Researcher: The target is UPF0250 protein BUCNMO_368 from Enterobacterales: MEKKLKSMLTFPCSFTYKIIGTANPELVDNIIKVIQLQIPGDYTPQIKSSNKGNYISISVTIHANNLFQIKNLYYELSKINMVKIIF

The starting antibody Fv, with heavy (HC) and light (LC) chains each numbered sequentially: VH: QVQLQESGPGLVKPSETLSLTCTVSGGSIDDYLLSWIRQPPGKGLEWIGYIFGGDITSYNPSLRSRVTISVDTSKNQFSLKLSSVTAADTAVYYCARSSLGQNPLNSEDVIWGQGTMVTVSS VL: DIQMTQSPSSLSASVGDRVTITCQASQDIADHLNWYQQKPGKAPKLLIYDASKLQTGVPSRFSGSGSGTDFTFTISSLQPEDIATYYCQQDFMGLVTFGLGTKVDIK

Structure prediction before any mutation:
């Protein structure tokens, strides 16, 4: 993550997280709340269910001004218990 | 009880593709994280990568250009292909199955295969 | 990349001694740190997950602590069957990194 971010990004930029989490109705809302606290904005996450329906994939794009915003948001999103993997 | 078993050739020639299969018995591979890990003789563990949902992958950056992990749900198997091998790829190769996320554990949350030795030599 | 610095690389201790192994992550990984035991010729066995939680069936002499960047693994009273190599392992941000390992021997 960090080497890719340092070598590939010019700020400000759009950055997309792909988040895998538990199939719970509140998951998307909790993700958006965490993002809004860090980077206020209008977000339209794209959502896909797993084959067995136990998990969902959420793709959400942010507008980042610096690398710290991207890394800090990864940290805060990982604290959500329903979140399992962030790409 | 869930068991994982690695299988494939124990000897692979340099520049060829190393191909291994992990067969899961006594349990499902669906909605599990399916991983490959290796250990060169006398050295530490090295994560190769994992796959979830048949198409979501994460690979070790140092190996990413040479690694493909895939799933065959009909056979309850997942596979590793590592291309362009050298002597540095000689290792014991392990497969593993785990629950997603922060490791909410019971006896089935992380299960390792026994490991299979692969030697890269002429 | 998250680097894991594990110390010491090896140690020898007597039966009954307290053994401490440390891992330091190059960035804050919250509690995304696991500890594995590997005996010669065997697959690794998970002992501690989420920095401090004991895996089912693991003796209570094993414990873990820490968060953020600094993590500690402790065997409160070393037993002969604890001869093994111990690895820390982080899984923060979709990548997995093992520490280099600590070989624990009995004097």
């Amino acid at each position: 993550m960090e080497k890719k971010l340092k070598s590939m990004l010019t700020f400000p930029c759009s950055f997309t997280y792909k988040i895998i989490g538990t199939a719970n109705p509140e998951l998307v809302d909790n993700i958006i709340k965490v993002i809004q606290l860090q980077i206020p904005g209008d977000y339209t996450p794209q959502i896909k269910s797993s084959n067995k329906g136990n998990y969902i994939s959420i793709s959400v794009t942010i507008h980042a001004n610096n690398l710290f915003q991207i890394k800090n948001l990864y940290y805060e999103l990982s604290k959500i218990n329903m979140v399992k993997i962030i790409f | 009880q869930v068991q994982l078993q690695e299988s494939g050739p124990g000897l692979v020639k340099p520049s060829e593709t190393l191909s291994l299969t992990c067969t899961v018995s006594g349990g499902s591979i669906d909605d599990y994280l399916l991983s490959w890990i290796r250990q060169p003789p006398g050295k530490g563990l090295e994560w190769i990568g994992y796959i979830f949902g048949g198409d979501i992958t994460s690979y070790n950056p140092s190996l990413r250009s040479r690694v493909t992990i895939s799933v065959d749900t009909s056979k309850n198997q997942f596979s590793l292909k590592l291309s362009s091998v050298t002597a540095a790829d000689t290792a014991v190769y392990y497969c593993a199955r785990s629950s997603l996320g922060q490791n909410p554990l019971n006896s089935e949350d992380v299960i390792w295969g026994q490991g299979t030795m692969v030697t890269v030599s002429s | 990349d998250i680097q894991m610095t594990q110390s010491p690389s090896s140690l020898s201790a007597s039966v009954g001694d307290r053994v401490t192994i440390t891992c330091q992550a190059s960035q804050d990984i919250a509690d995304h740190l696991n500890w594995y035991q590997q005996k010669p010729g065997k697959a690794p066995k998970l002992l501690i997950y989420d920095a401090s939680k004991l895996q089912t069936g693991v003796p209570s002499r094993f414990s873990g602590s820490g968060s953020g960047t600094d993590f500690t693994f402790t065997i409160s009273s070393l037993q002969p069957e604890d001869i093994a190599t111990y690895y820390c392992q982080q899984d923060f941000m979709g990548l997995v990194t093992f520490g280099l390992g600590t070989k624990v021997d009995i004097k």

Modeller: All structures and binding effects here are computational predictions, not experimental measurements.

Researcher: Is LC p.Gly94Tyr likely to gain or lose affinity?

Modeller: Likely to lose a great deal. Glycine grazes target Ile85 and Ile86; with tyrosine, no reliable pose emerges. The ring may not fit. The starting design remains our template.

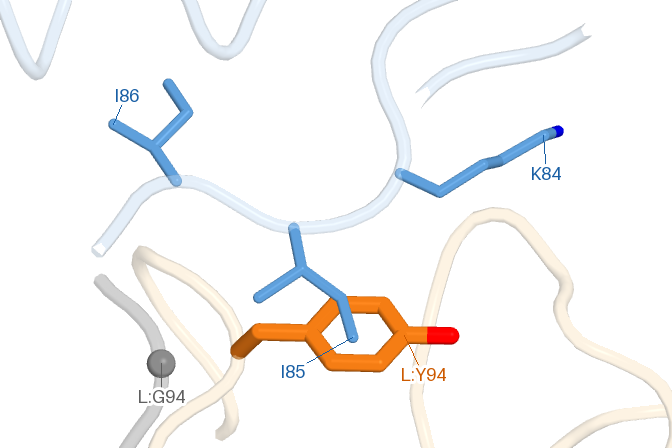
LC p.Gly94Tyr on the earlier pose near target Lys84, Ile85 and Ile86, with the old side chain gray, the new orange and target residues blue. Throughout, dashed lines are the polar contacts of just the one model drawn; the text follows the consensus of the predictions, so the two can differ.

Researcher: Up, down or flat for LC p.Phe92Ile?

Modeller: Predicted flat, so the template stands. Phenylalanine rests against target Tyr74 and Tyr75, while isoleucine keeps only Tyr74. The ring seems dispensable.

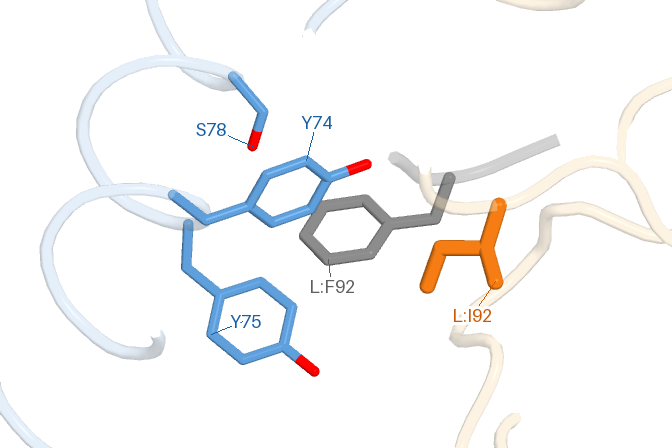
LC p.Phe92Ile beside target Tyr74, Tyr75 and Ser78.

Researcher: Should LC p.Asp28Ile improve the binder?

Modeller: No, expect no meaningful change. Aspartate brushes target Tyr75, and isoleucine finds no lasting partner. HC Gln102 gains a hydrogen bond to target Val83's backbone, while LC Met93 leaves target Met1. We keep aspartate.

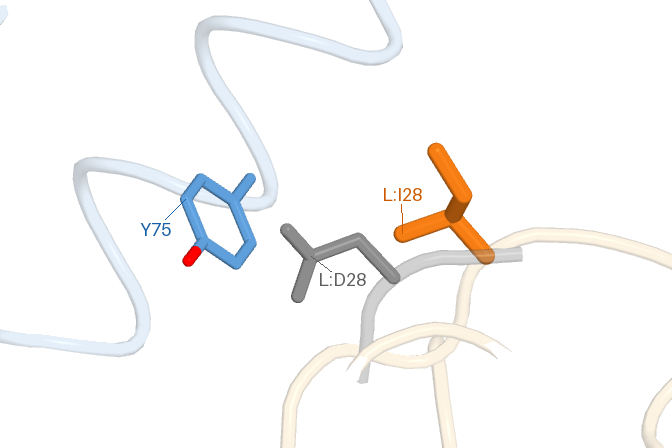
LC p.Asp28Ile near target Tyr75.

Researcher: Consider HC p.Asp55Glu with LC p.Gly94Arg. Do they raise, lower or preserve binding?

Modeller: They lower predicted binding, so neither stays. HC position 55 loses its faint touch on target Lys48. Arginine reaches target Ile85 and Phe87, but the pose shifts and HC Asp31 loses its hydrogen bond to target Asn54. Crowding at LC 94 would fit the tyrosine result, though this round cannot separate the swaps.

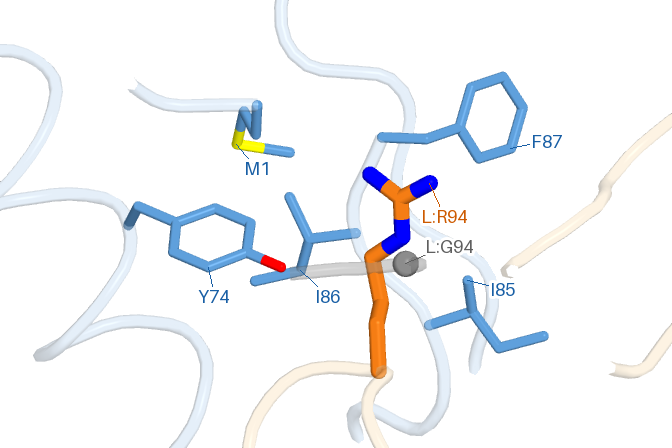
LC p.Gly94Arg among target Met1, Tyr74, Ile85, Ile86 and Phe87.

Researcher: Would HC p.Asp31Ser gain or lose affinity?

Modeller: It is likely to lose heavily, and is dropped. Aspartate hydrogen-bonds to target Ser50 and Asn54 and lies against Lys52 and Tyr55. Serine yields no dependable pose, suggesting that a short, neutral side chain cannot anchor this loop.

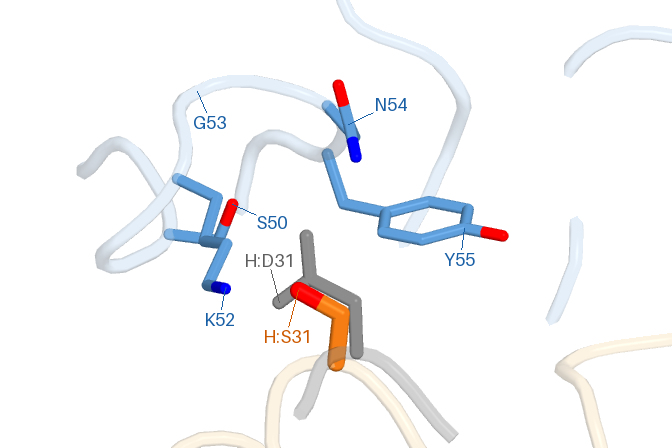
HC p.Asp31Ser beside target Ser50, Lys52, Asn54 and Tyr55.

Researcher: And HC p.Asp31Ser with LC p.Phe92Ser: up, down or flat?

Modeller: Sharply down in the prediction, so both go. The pose is again uncertain, with aspartate's bonding group and the ring against target Tyr74 and Tyr75 both removed. The HC swap did as much alone, so we learn little about LC Ser92.

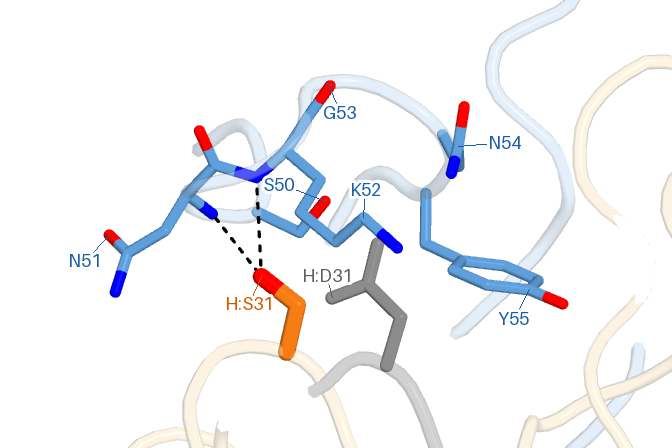
HC p.Asp31Ser, from the paired swap, at the target loop from Ser50 to Tyr55.

Researcher: If we introduce LC p.Ala30Arg and LC p.Phe92Ala, should we expect improvement?

Modeller: Yes, improvement is expected, and the pair enters the template. Ala30 sat against target Tyr75, whereas arginine skims Ser78 and Lys79. LC position 92 goes from contacting both target tyrosines to grazing Tyr74. These thinner contacts don't explain the gain, and neither swap can claim it alone.

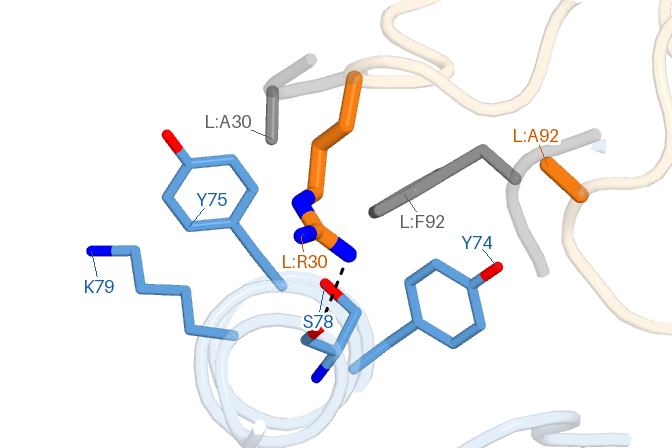
LC p.Ala30Arg and p.Phe92Ala near target Tyr74, Tyr75, Ser78 and Lys79.

Researcher: What does LC p.Met93Phe do to binding?

Modeller: It raises modelled binding and joins the template. Phenylalanine retains methionine's contacts with target Met1 and Tyr74, including the backbone hydrogen bond to Tyr74, and adds Leu5, Lys71 and Tyr75. The broad ring probably fills this patch between helices better, although HC Tyr50 loses contact with target Phe87.

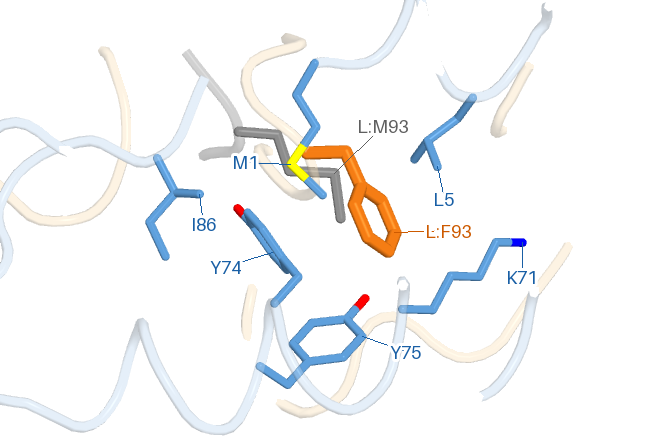
LC p.Met93Phe among target Met1, Leu5, Lys71, Tyr74 and Tyr75.

Researcher: Is HC p.Ser28Thr likely to gain or lose affinity?

Modeller: Likely neither, so serine stays. It only brushes target Lys52, and threonine makes no persistent contact. This position appears peripheral.

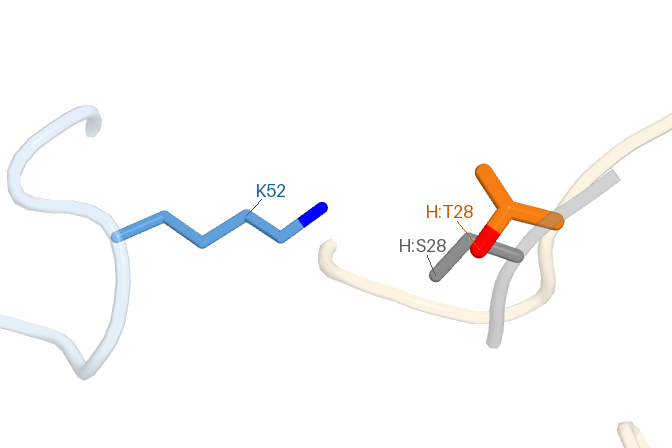
HC p.Ser28Thr near target Lys52.

Researcher: Up, down or flat for HC p.Ile56Ser?

Modeller: Predicted up, giving a new template. Isoleucine lay against target Ile20 and Phe87. Serine gives up Ile20, keeps Phe87 and hydrogen-bonds to Lys18. HC Asp30 and Asp31 also gain hydrogen bonds to target Asn51. A small hydroxyl may suit the neighbouring lysine and let the heavy chain settle better.

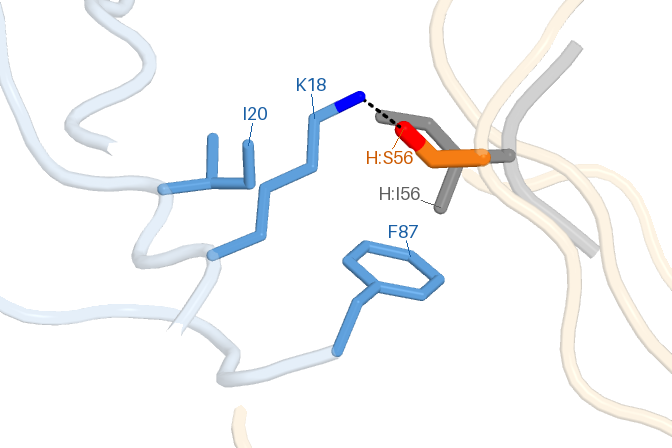
HC p.Ile56Ser beside target Lys18, Ile20 and Phe87.

Researcher: Should we expect improvement from HC p.Gln102Lys?

Modeller: No, expect little change; glutamine stays. Lysine loses the packing and hydrogen bond at target Ser78, but the backbone-to-backbone bond with target Lys84 survives. That bond needs no particular side chain, which may explain the tolerance.

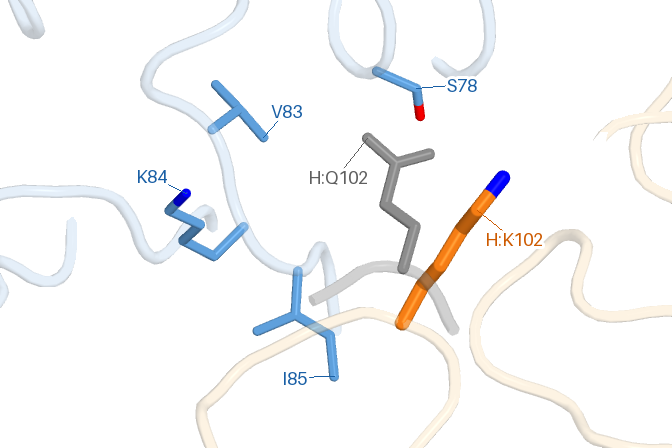
HC p.Gln102Lys near target Ser78, Val83, Lys84 and Ile85.

Researcher: Consider HC p.Ser58Gly. Does it raise, lower or preserve binding?

Modeller: It lowers predicted binding, so we keep serine. Both residues merely graze target Phe87, leaving the decline unexplained by contacts. Glycine might loosen the local backbone.

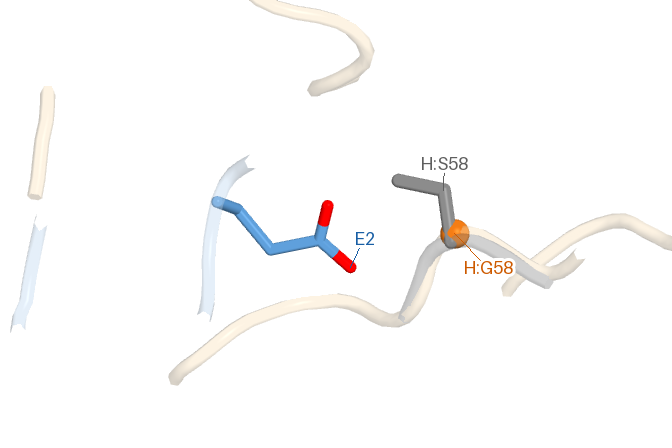
HC p.Ser58Gly with target Glu2.

Researcher: Are HC p.Gly101Asp and LC p.Gln55His together likely to gain or lose affinity?

Modeller: Likely neither, and the template is unchanged. Glycine skimmed target Lys84 and Ile85; aspartate forms a salt bridge with Lys84 and a hydrogen bond to target Tyr55. LC position 55 has no steady partner either way. Losses may offset the gains: HC Arg64's salt bridge to target Glu2, HC Leu100's contact with target Ile20, and LC Gln27's hydrogen bond to target Lys71.

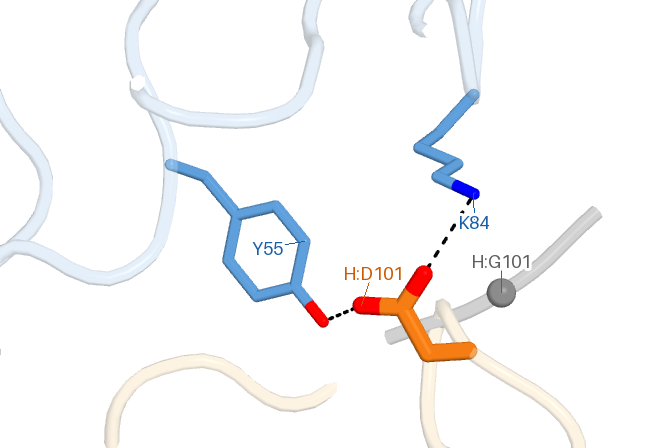
HC p.Gly101Asp near target Tyr55 and Lys84, with the old binder laid onto the new pose.

Researcher: Up, down or flat for HC p.Asp31Lys?

Modeller: Far down, by prediction, so aspartate stays. Lysine still touches the target loop but loses the hydrogen bonds across Ser50, Asn51, Lys52 and Asn54, and puts positive charge beside Lys52. HC Asp30 loses its contacts there too. Together with serine, this suggests the site wants a carboxylate to accept hydrogen bonds.

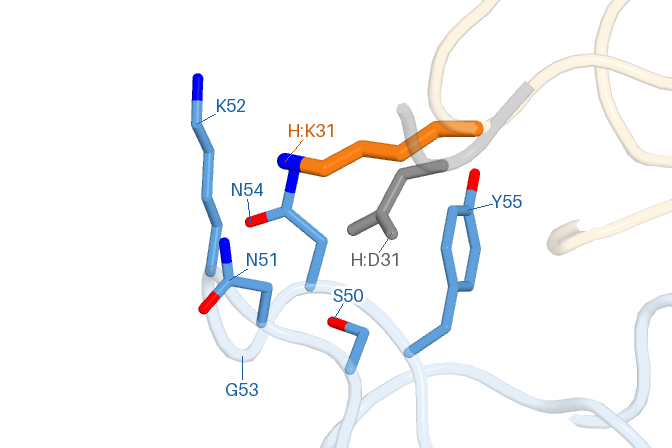
HC p.Asp31Lys at the target loop from Ser50 to Tyr55.

Researcher: Would HC p.Gly101Phe improve the binder?

Modeller: No, expect a steep decline; we keep glycine. The ring reaches target Thr22, Asn54 and Tyr55, but the pose moves, separating HC Phe52 from target Ser50 and HC Arg64 from target Glu2 and Lys3. Since aspartate was tolerated in its pair, the trouble is probably the ring's bulk.

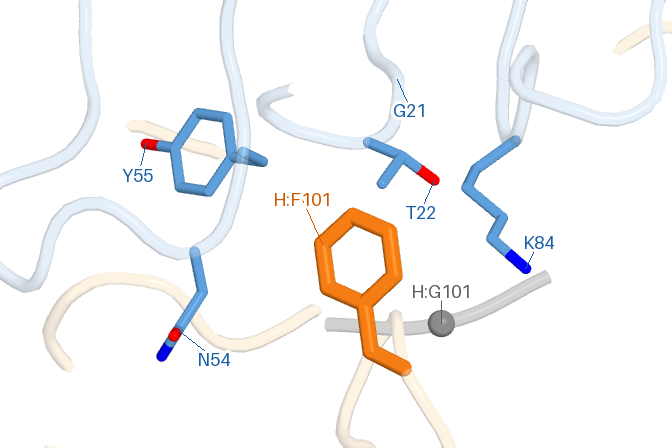
HC p.Gly101Phe near target Thr22, Asn54, Tyr55 and Lys84, with the old binder laid onto the new pose.

Researcher: Does LC p.His32Ala raise, lower or preserve binding?

Modeller: It preserves predicted binding, and the template stands. Histidine's contact with target Tyr75 disappears, as does HC Arg64's salt bridge to target Glu2. Neither seems essential.

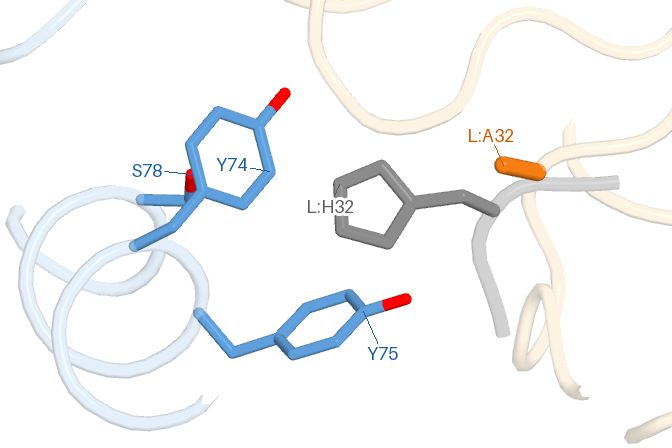
LC p.His32Ala near target Tyr74, Tyr75 and Ser78.

Researcher: Which design comes out best?

Modeller: The one carrying LC p.Ala30Arg, p.Phe92Ala and p.Met93Phe with HC p.Ile56Ser. It is predicted to bind far better than the start, with a confidently modelled interface: VH: QVQLQESGPGLVKPSETLSLTCTVSGGSIDDYLLSWIRQPPGKGLEWIGYIFGGDSTSYNPSLRSRVTISVDTSKNQFSLKLSSVTAADTAVYYCARSSLGQNPLNSEDVIWGQGTMVTVSS VL: DIQMTQSPSSLSASVGDRVTITCQASQDIRDHLNWYQQKPGKAPKLLIYDASKLQTGVPSRFSGSGSGTDFTFTISSLQPEDIATYYCQQDAFGLVTFGLGTKVDIK

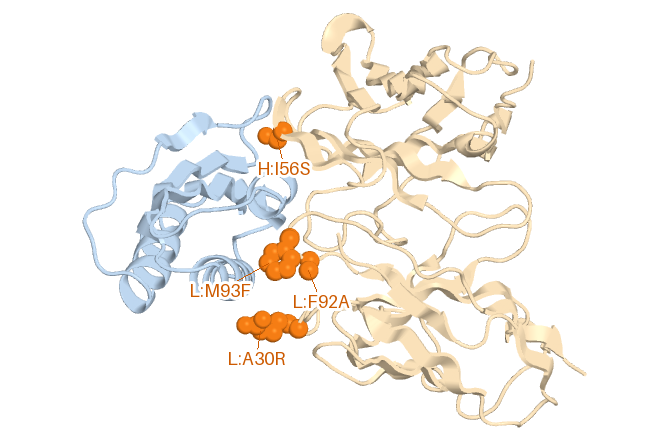
The final complex, with the target pale blue, the binder pale orange and changed side chains as orange spheres.

Researcher: What does this target want from a binder?

Modeller: The predictions favor aspartate at HC 31 for the target's Ser50 to Asn54 loop, an aromatic ring at LC 93 against the helical patch around Tyr74, and a small hydroxyl at HC 56 beside target Lys18. HC Tyr50, Phe52 and Leu100, never swapped, cover target Ile20, Tyr55, Ile85 and Phe87 with hydrophobic surface. LC Arg30 and Ala92 are favored as a pair, with the arginine finally bonding to target Asn72 and resting on Tyr75.

The predictions disfavor serine or lysine at HC 31, glycine at HC 58, and bulky replacements for LC Gly94 or HC Gly101, where added contacts can come at the cost of the overall pose.